# Side-chain changes in an antibody Fv modelled against 8-oxo-dGTP diphosphatase

The site on 8-oxo-dGTP diphosphatase posed a problem of mixed chemistry: an antibody had to cover exposed nonpolar side chains while accommodating the acidic and basic groups around them. All structures and binding effects were computed, not measured.

Target: MTDRIVVVGAALYDDGRLLAARRSAPEELAGRWELPGGKVEPGERGEDALVRELREELGVEAEPLARVPGEFDLGRGYVMRVWRARLLAGEPKPLEDHDELRWLGPGDLWTVDWLPGDIPAIHALTES

Starting Fv: VH: QVQLQESGPGLVKPSQTLSLSCTVSGGSDDDYPEFDSWIRQYPGKGLEWIGYIYSKNFRLYNPSLKSRITISQHTSENQFSLKLNSVTVADTAVYYCARSSGDDGNYLSLEIWGQGTMVTVSS VL: QSVLTQPPSASGSPGQSVTISCTGTSSDVGNFLGFSWYQHHPGKAPKLIISENSKRPSGVPDRFSGSKSGNTASLTVSGLQAEDEAEYYCSSRDSGARMVFGGGTKLTVL

Numbering is sequential along each chain. Antibody residues are labelled heavy-chain or light-chain; all others are the target's.

## Heavy-chain Y32L and D104R, light-chain G96Y

Under these changes, predicted affinity fell sharply from that of the starting design, which remained the current lead. Heavy-chain Tyr32 and Asp104 and light-chain Gly96 had hydrogen-bonded to Arg76, Arg32 and His123, respectively. The mutant could not be placed reliably, leaving repulsion between the new arginine and Arg32 as only one possible cause.

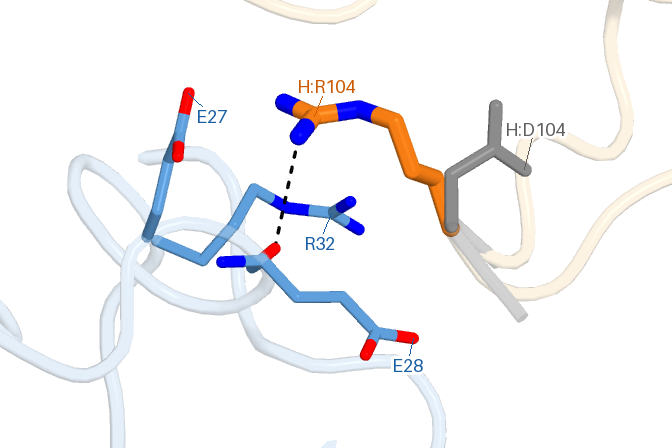
Heavy-chain D104R is shown near Glu27, Glu28 and Arg32, with the old side chain gray, the new one orange and target residues blue. In every panel, a dashed line is a polar contact in that particular model; the description keeps to bonds found in a majority of the models.

## Heavy-chain D104Y, light-chain A97P

With both changes installed, the Fv was predicted to be a superior binder and became the current lead. Heavy-chain Tyr104 kept the aspartate's backbone-mediated hydrogen bond with Arg32, added one to Arg76 and packed against Glu28 and Leu29 in a target helix. Light-chain Pro97 retained the alanine's contact with Trp110 but not with Ile119. The ring's added packing may have outweighed a lost salt bridge between light-chain Arg93 and Asp113, although neither change was tested alone.

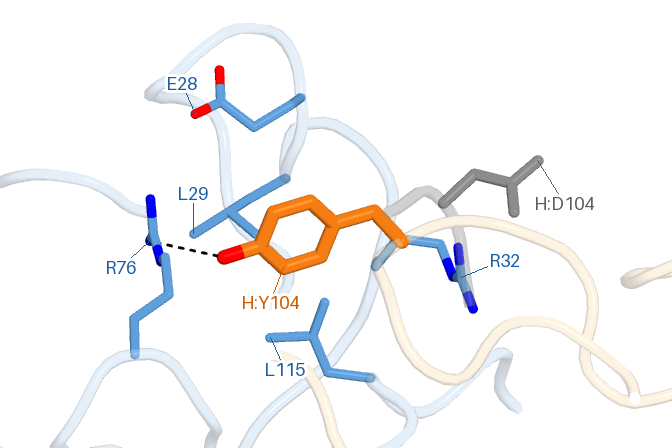
Heavy-chain D104Y is shown with Glu28, Leu29, Arg32, Arg76 and Leu115.

## Heavy-chain L60K and G105L, light-chain D28R

This mutant's computed affinity appeared far lower than the current lead's, and no dependable pose emerged. Heavy-chain Leu60 had rested on His123, heavy-chain Gly105 had grazed Arg32 and Pro116, and light-chain Asp28 had brushed Thr111. Crowding at the glycine or charge in place of nonpolar packing could have been responsible.

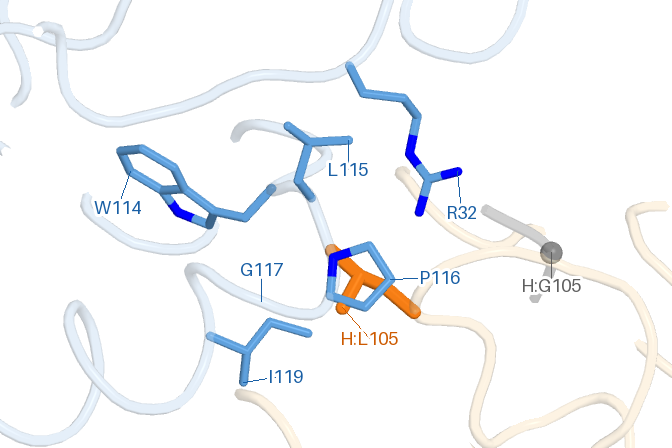
Heavy-chain G105L, laid onto the earlier pose, is shown with Arg32, Trp114, Leu115, Pro116, Gly117 and Ile119.

## Heavy-chain N106S and Y107L

Under this pair of CDR-H3 changes, predicted affinity rose, and the mutant became the current lead. Heavy-chain Ser106 grazed Arg32, where asparagine had made no steady contact, while heavy-chain Leu107 largely gave up the tyrosine's packing on Ile119. Light-chain Phe32 lost Thr111 but gained Trp114 and Ile119, suggesting that the smaller residues let its ring settle onto this nonpolar surface.

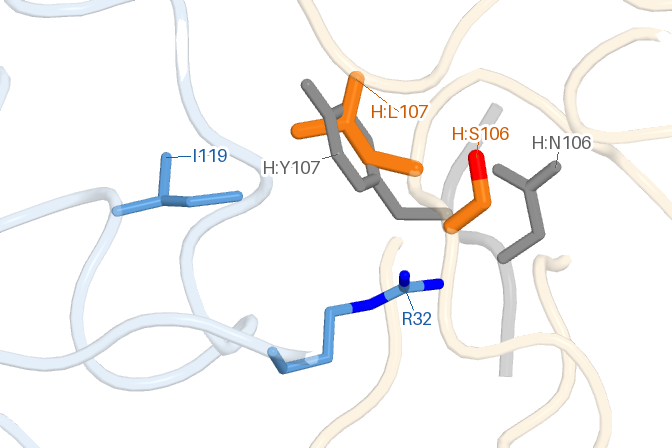
Heavy-chain Y107L and N106S are shown with Arg32 and Ile119.

## Heavy-chain F35D and S55H, light-chain L33T

With these changes installed, the Fv was modelled as a far inferior binder. Heavy-chain Phe35 had covered Pro116 and Ile119, which offer little to a carboxylate, and aspartate made no lasting contact. Heavy-chain His55 packed on Asp73 and Gly75 but lacked the serine's hydrogen bond to Asp73. Light-chain Thr33 lost the leucine's packing and backbone hydrogen bond with Asp113. Each loss may have contributed.

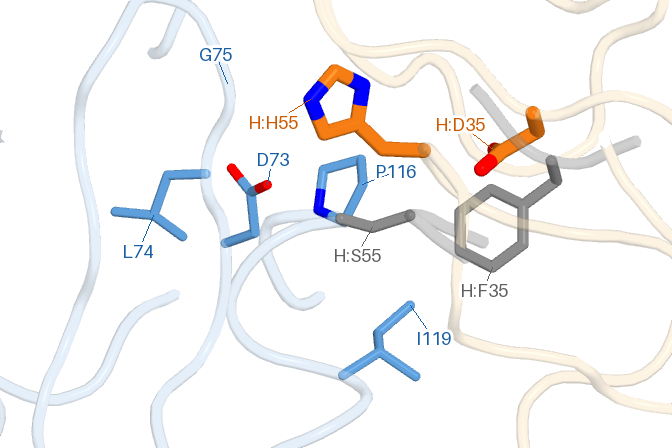
Heavy-chain S55H and F35D are shown with Asp73, Leu74, Gly75, Pro116 and Ile119.

## Heavy-chain Y32D, light-chain G96R

The mutant's computed affinity seemed about the same as that of the current lead, which was retained. Heavy-chain Asp32 exchanged the tyrosine's packing on Arg76 for a hydrogen bond to its backbone. Light-chain Arg96 brushed Trp110, as glycine had, and also His123. Neighboring heavy-chain residues gained contacts with Asp73, perhaps offset by losses at Gly117, Trp110 and Ile119.

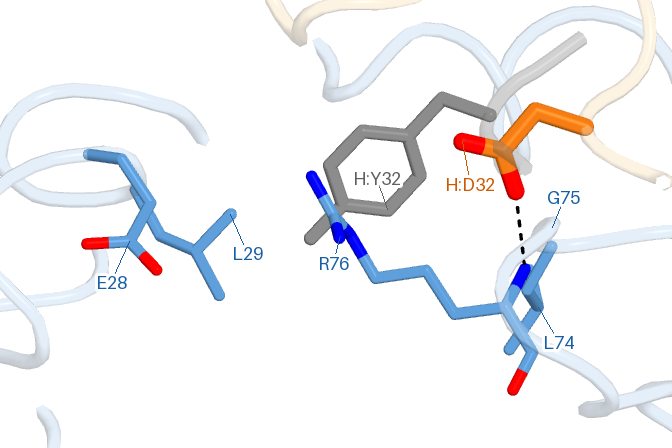
Heavy-chain Y32D is shown with Glu28, Leu29, Leu74, Gly75 and Arg76.

## Heavy-chain Y32S and F58W

Under these changes, predicted affinity dropped steeply, and the pose was uncertain. Heavy-chain Tyr32 had lain against Arg76, and heavy-chain Phe58 against Ile119, Pro120 and His123 of a target helix. Tryptophan may have been too bulky there, but its effect could not be separated from the serine's.

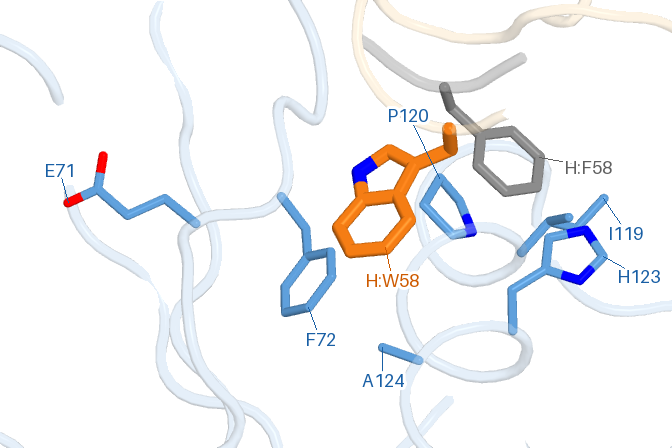
Heavy-chain F58W is shown with Glu71, Phe72, Ile119, Pro120, His123 and Ala124.

## Heavy-chain Y32D and G105S, light-chain G96R

With all three installed, the Fv was predicted to be roughly equivalent to the current lead and was not adopted. Heavy-chain Asp32 again bonded to the Arg76 backbone and now packed on Gly75, while light-chain Arg96 stayed peripheral. Heavy-chain Ser105 grazed Arg32, much as glycine had. Since the result was similar without it, this small side chain seemed tolerated.

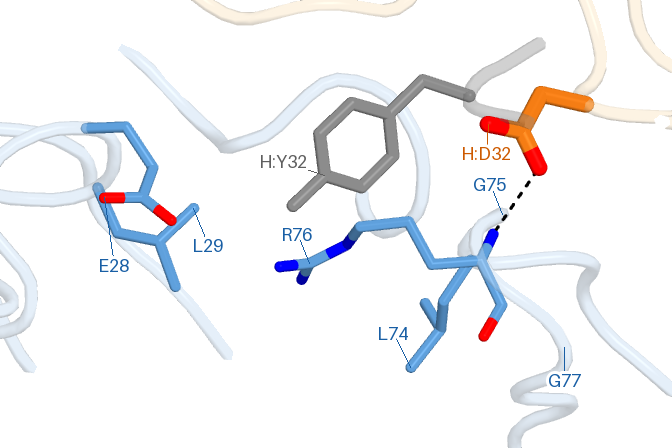
Heavy-chain Y32D is shown with Glu28, Leu29, Leu74, Gly75, Arg76 and Gly77.

## Heavy-chain Y32D, light-chain G96K

This mutant's computed affinity appeared much lower than the current lead's. Heavy-chain Asp32 still bonded to the Arg76 backbone, and light-chain Lys96 formed a backbone-mediated hydrogen bond with His123. However, the pose shifted, and heavy-chain Ser55 and Leu60 lost their packing on Asp73 and His123. The corresponding arginine mutant had been neutral, which implicated the lysine but not positive charge alone.

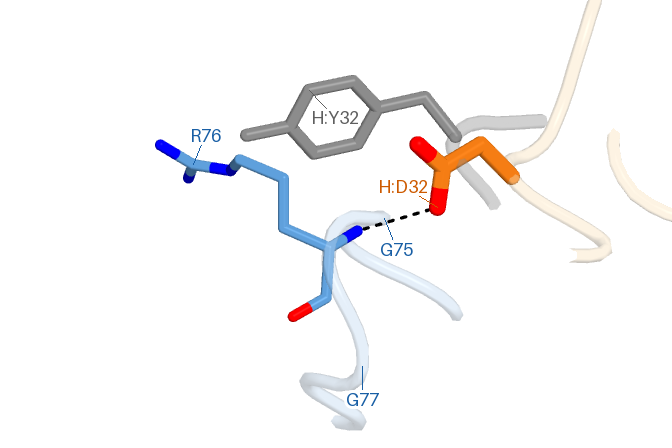
Heavy-chain Y32D is shown with Gly75, Arg76 and Gly77, with the old binder laid onto the new pose.

## Heavy-chain Y32D and S100N, light-chain S95G

Under these changes, predicted affinity increased, and the mutant became the current lead. Heavy-chain Asp32 bonded to the Arg76 backbone while packing on both Gly75 and Arg76. Heavy-chain Tyr54 traded its hydrogen bond to the Gly117 backbone for one to that of Asp73. Heavy-chain Asn100, like the serine, made no steady contact, and light-chain Gly95 only grazed Trp110. Because earlier Y32D mutants had not improved, these two changes may have helped indirectly; the contacts did not show how.

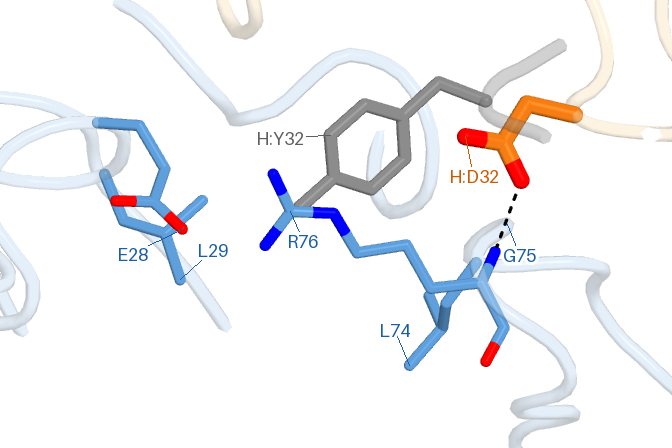
Heavy-chain Y32D is shown with Glu28, Leu29, Leu74, Gly75 and Arg76.

## Heavy-chain D32E, light-chain N31S and G96R

With these installed, the Fv was predicted to be a markedly inferior binder. Heavy-chain Glu32 formed a salt bridge with Arg76 but lost the aspartate's packing and its bond to the target backbone. Light-chain Ser31 kept the asparagine's Thr111 contact, and light-chain Arg96 merely brushed His123 and Glu127. An exposed ion pair may have been a poor substitute for the shorter acid's close fit.

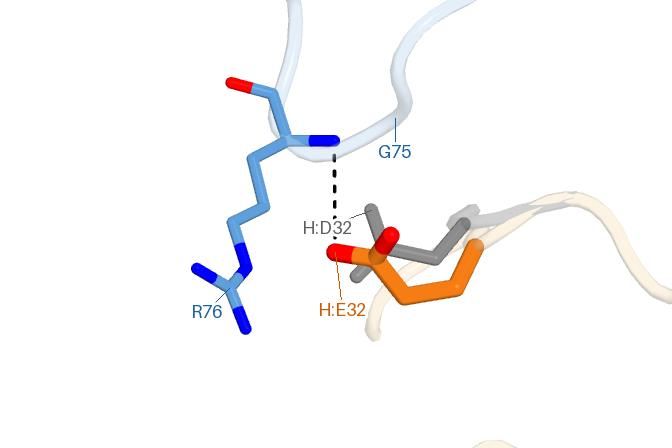
Heavy-chain D32E is shown with Gly75 and Arg76.

## Heavy-chain L60F and G105L

The mutant's computed affinity seemed far below the current lead's, and its placement was unresolved. Heavy-chain Leu60 had packed on His123, and the backbone of heavy-chain Gly105 had hydrogen-bonded to Arg32. Leucine may have crowded a space that admitted glycine or serine, although both G105L mutants also altered heavy-chain Leu60.

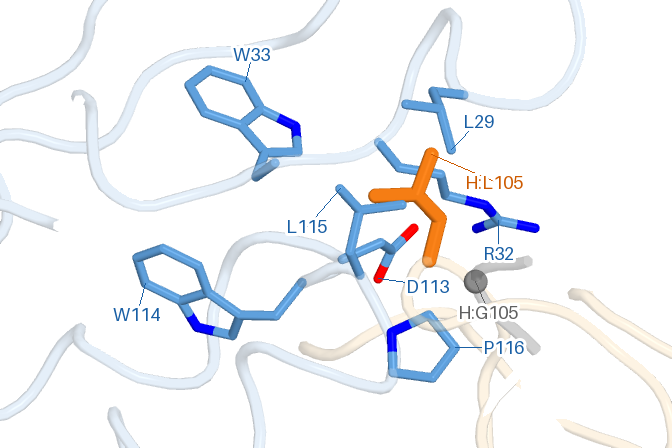
Heavy-chain G105L, laid onto the earlier pose, is shown with Leu29, Arg32, Trp33, Asp113, Trp114, Leu115 and Pro116.

## Heavy-chain Y104R and L107T, light-chain F32R

Under these changes, predicted affinity declined sharply. Heavy-chain Tyr104 had packed on Glu28, Leu29, Leu115 and Pro116, and light-chain Phe32 on Trp110, Asp113, Trp114 and Ile119. The replacing arginines only skimmed Arg32 and Thr111, respectively, and the salt bridge from light-chain Glu52 to Arg32 disappeared. New packing of heavy-chain Thr107 on Ile119 apparently could not compensate for the missing rings.

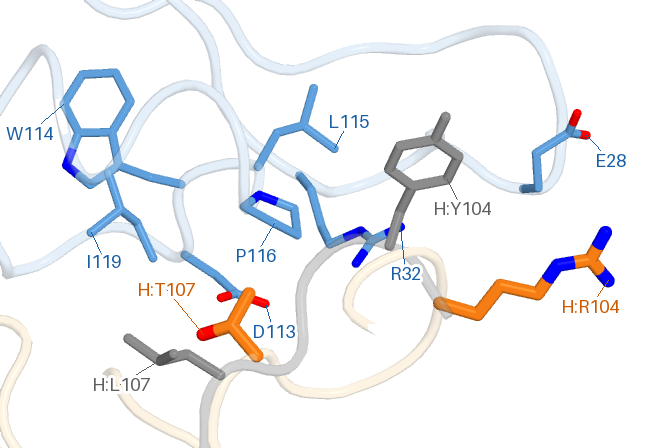
Heavy-chain Y104R and L107T are shown with Glu28, Arg32, Asp113, Trp114, Leu115, Pro116 and Ile119.

## Light-chain G95R and R98G

With this CDR-L3 pair installed, the Fv was modelled as a much poorer binder. Light-chain Arg95 grazed Trp110, as glycine had, and light-chain Gly98 lost the arginine's slight contact with His123. More tellingly, light-chain Phe32 lost its packing on Trp110, Asp113 and Trp114, suggesting an indirect disturbance of CDR-L1.

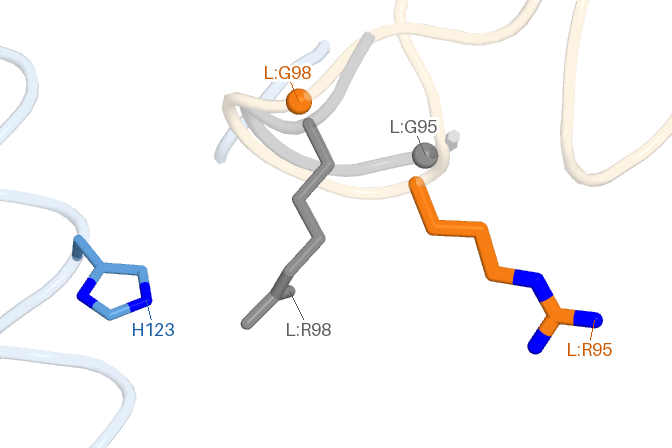
Light-chain G95R and R98G are shown with His123.

## The resulting design

The best design carried heavy-chain Y32D, S100N, D104Y, N106S and Y107L with light-chain S95G and A97P. It was predicted to bind far better than the starting Fv, with a confidently modelled interface.

Final Fv: VH: QVQLQESGPGLVKPSQTLSLSCTVSGGSDDDDPEFDSWIRQYPGKGLEWIGYIYSKNFRLYNPSLKSRITISQHTSENQFSLKLNSVTVADTAVYYCARNSGDYGSLLSLEIWGQGTMVTVSS VL: QSVLTQPPSASGSPGQSVTISCTGTSSDVGNFLGFSWYQHHPGKAPKLIISENSKRPSGVPDRFSGSKSGNTASLTVSGLQAEDEAEYYCSSRDGGPRMVFGGGTKLTVL

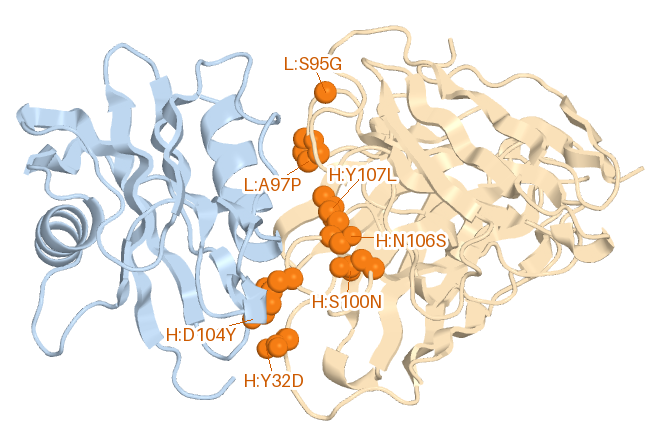
The final complex is shown with the target pale blue, the binder pale orange and side chains that differ from the start as orange spheres.

## What the predictions favored

The predictions favored aromatic cover of the target's nonpolar surface: light-chain Phe32 on Trp110, Trp114 and Ile119; heavy-chain Phe35 on Pro116 and Ile119; heavy-chain Phe58 on Ile119, Pro120 and His123; and heavy-chain Tyr104 on Leu29, Leu115 and Pro116. Heavy-chain Leu60 and light-chain Pro97 added nonpolar packing at His123.

Along the stretch from Asp73 to Arg76, the favored arrangement used hydrogen bonds from heavy-chain Asp32, Tyr54 and Ser55. Arg32 was met by light-chain Glu52 and the backbone of heavy-chain Gly105, a position apparently suited to small residues.

The models argued against replacing the packing rings with charged residues, enlarging heavy-chain Phe58 or Leu60, lengthening heavy-chain Asp32, and placing leucine at heavy-chain 105 or lysine at light-chain 96. Because changes were made in groups, most of these preferences remained inferences.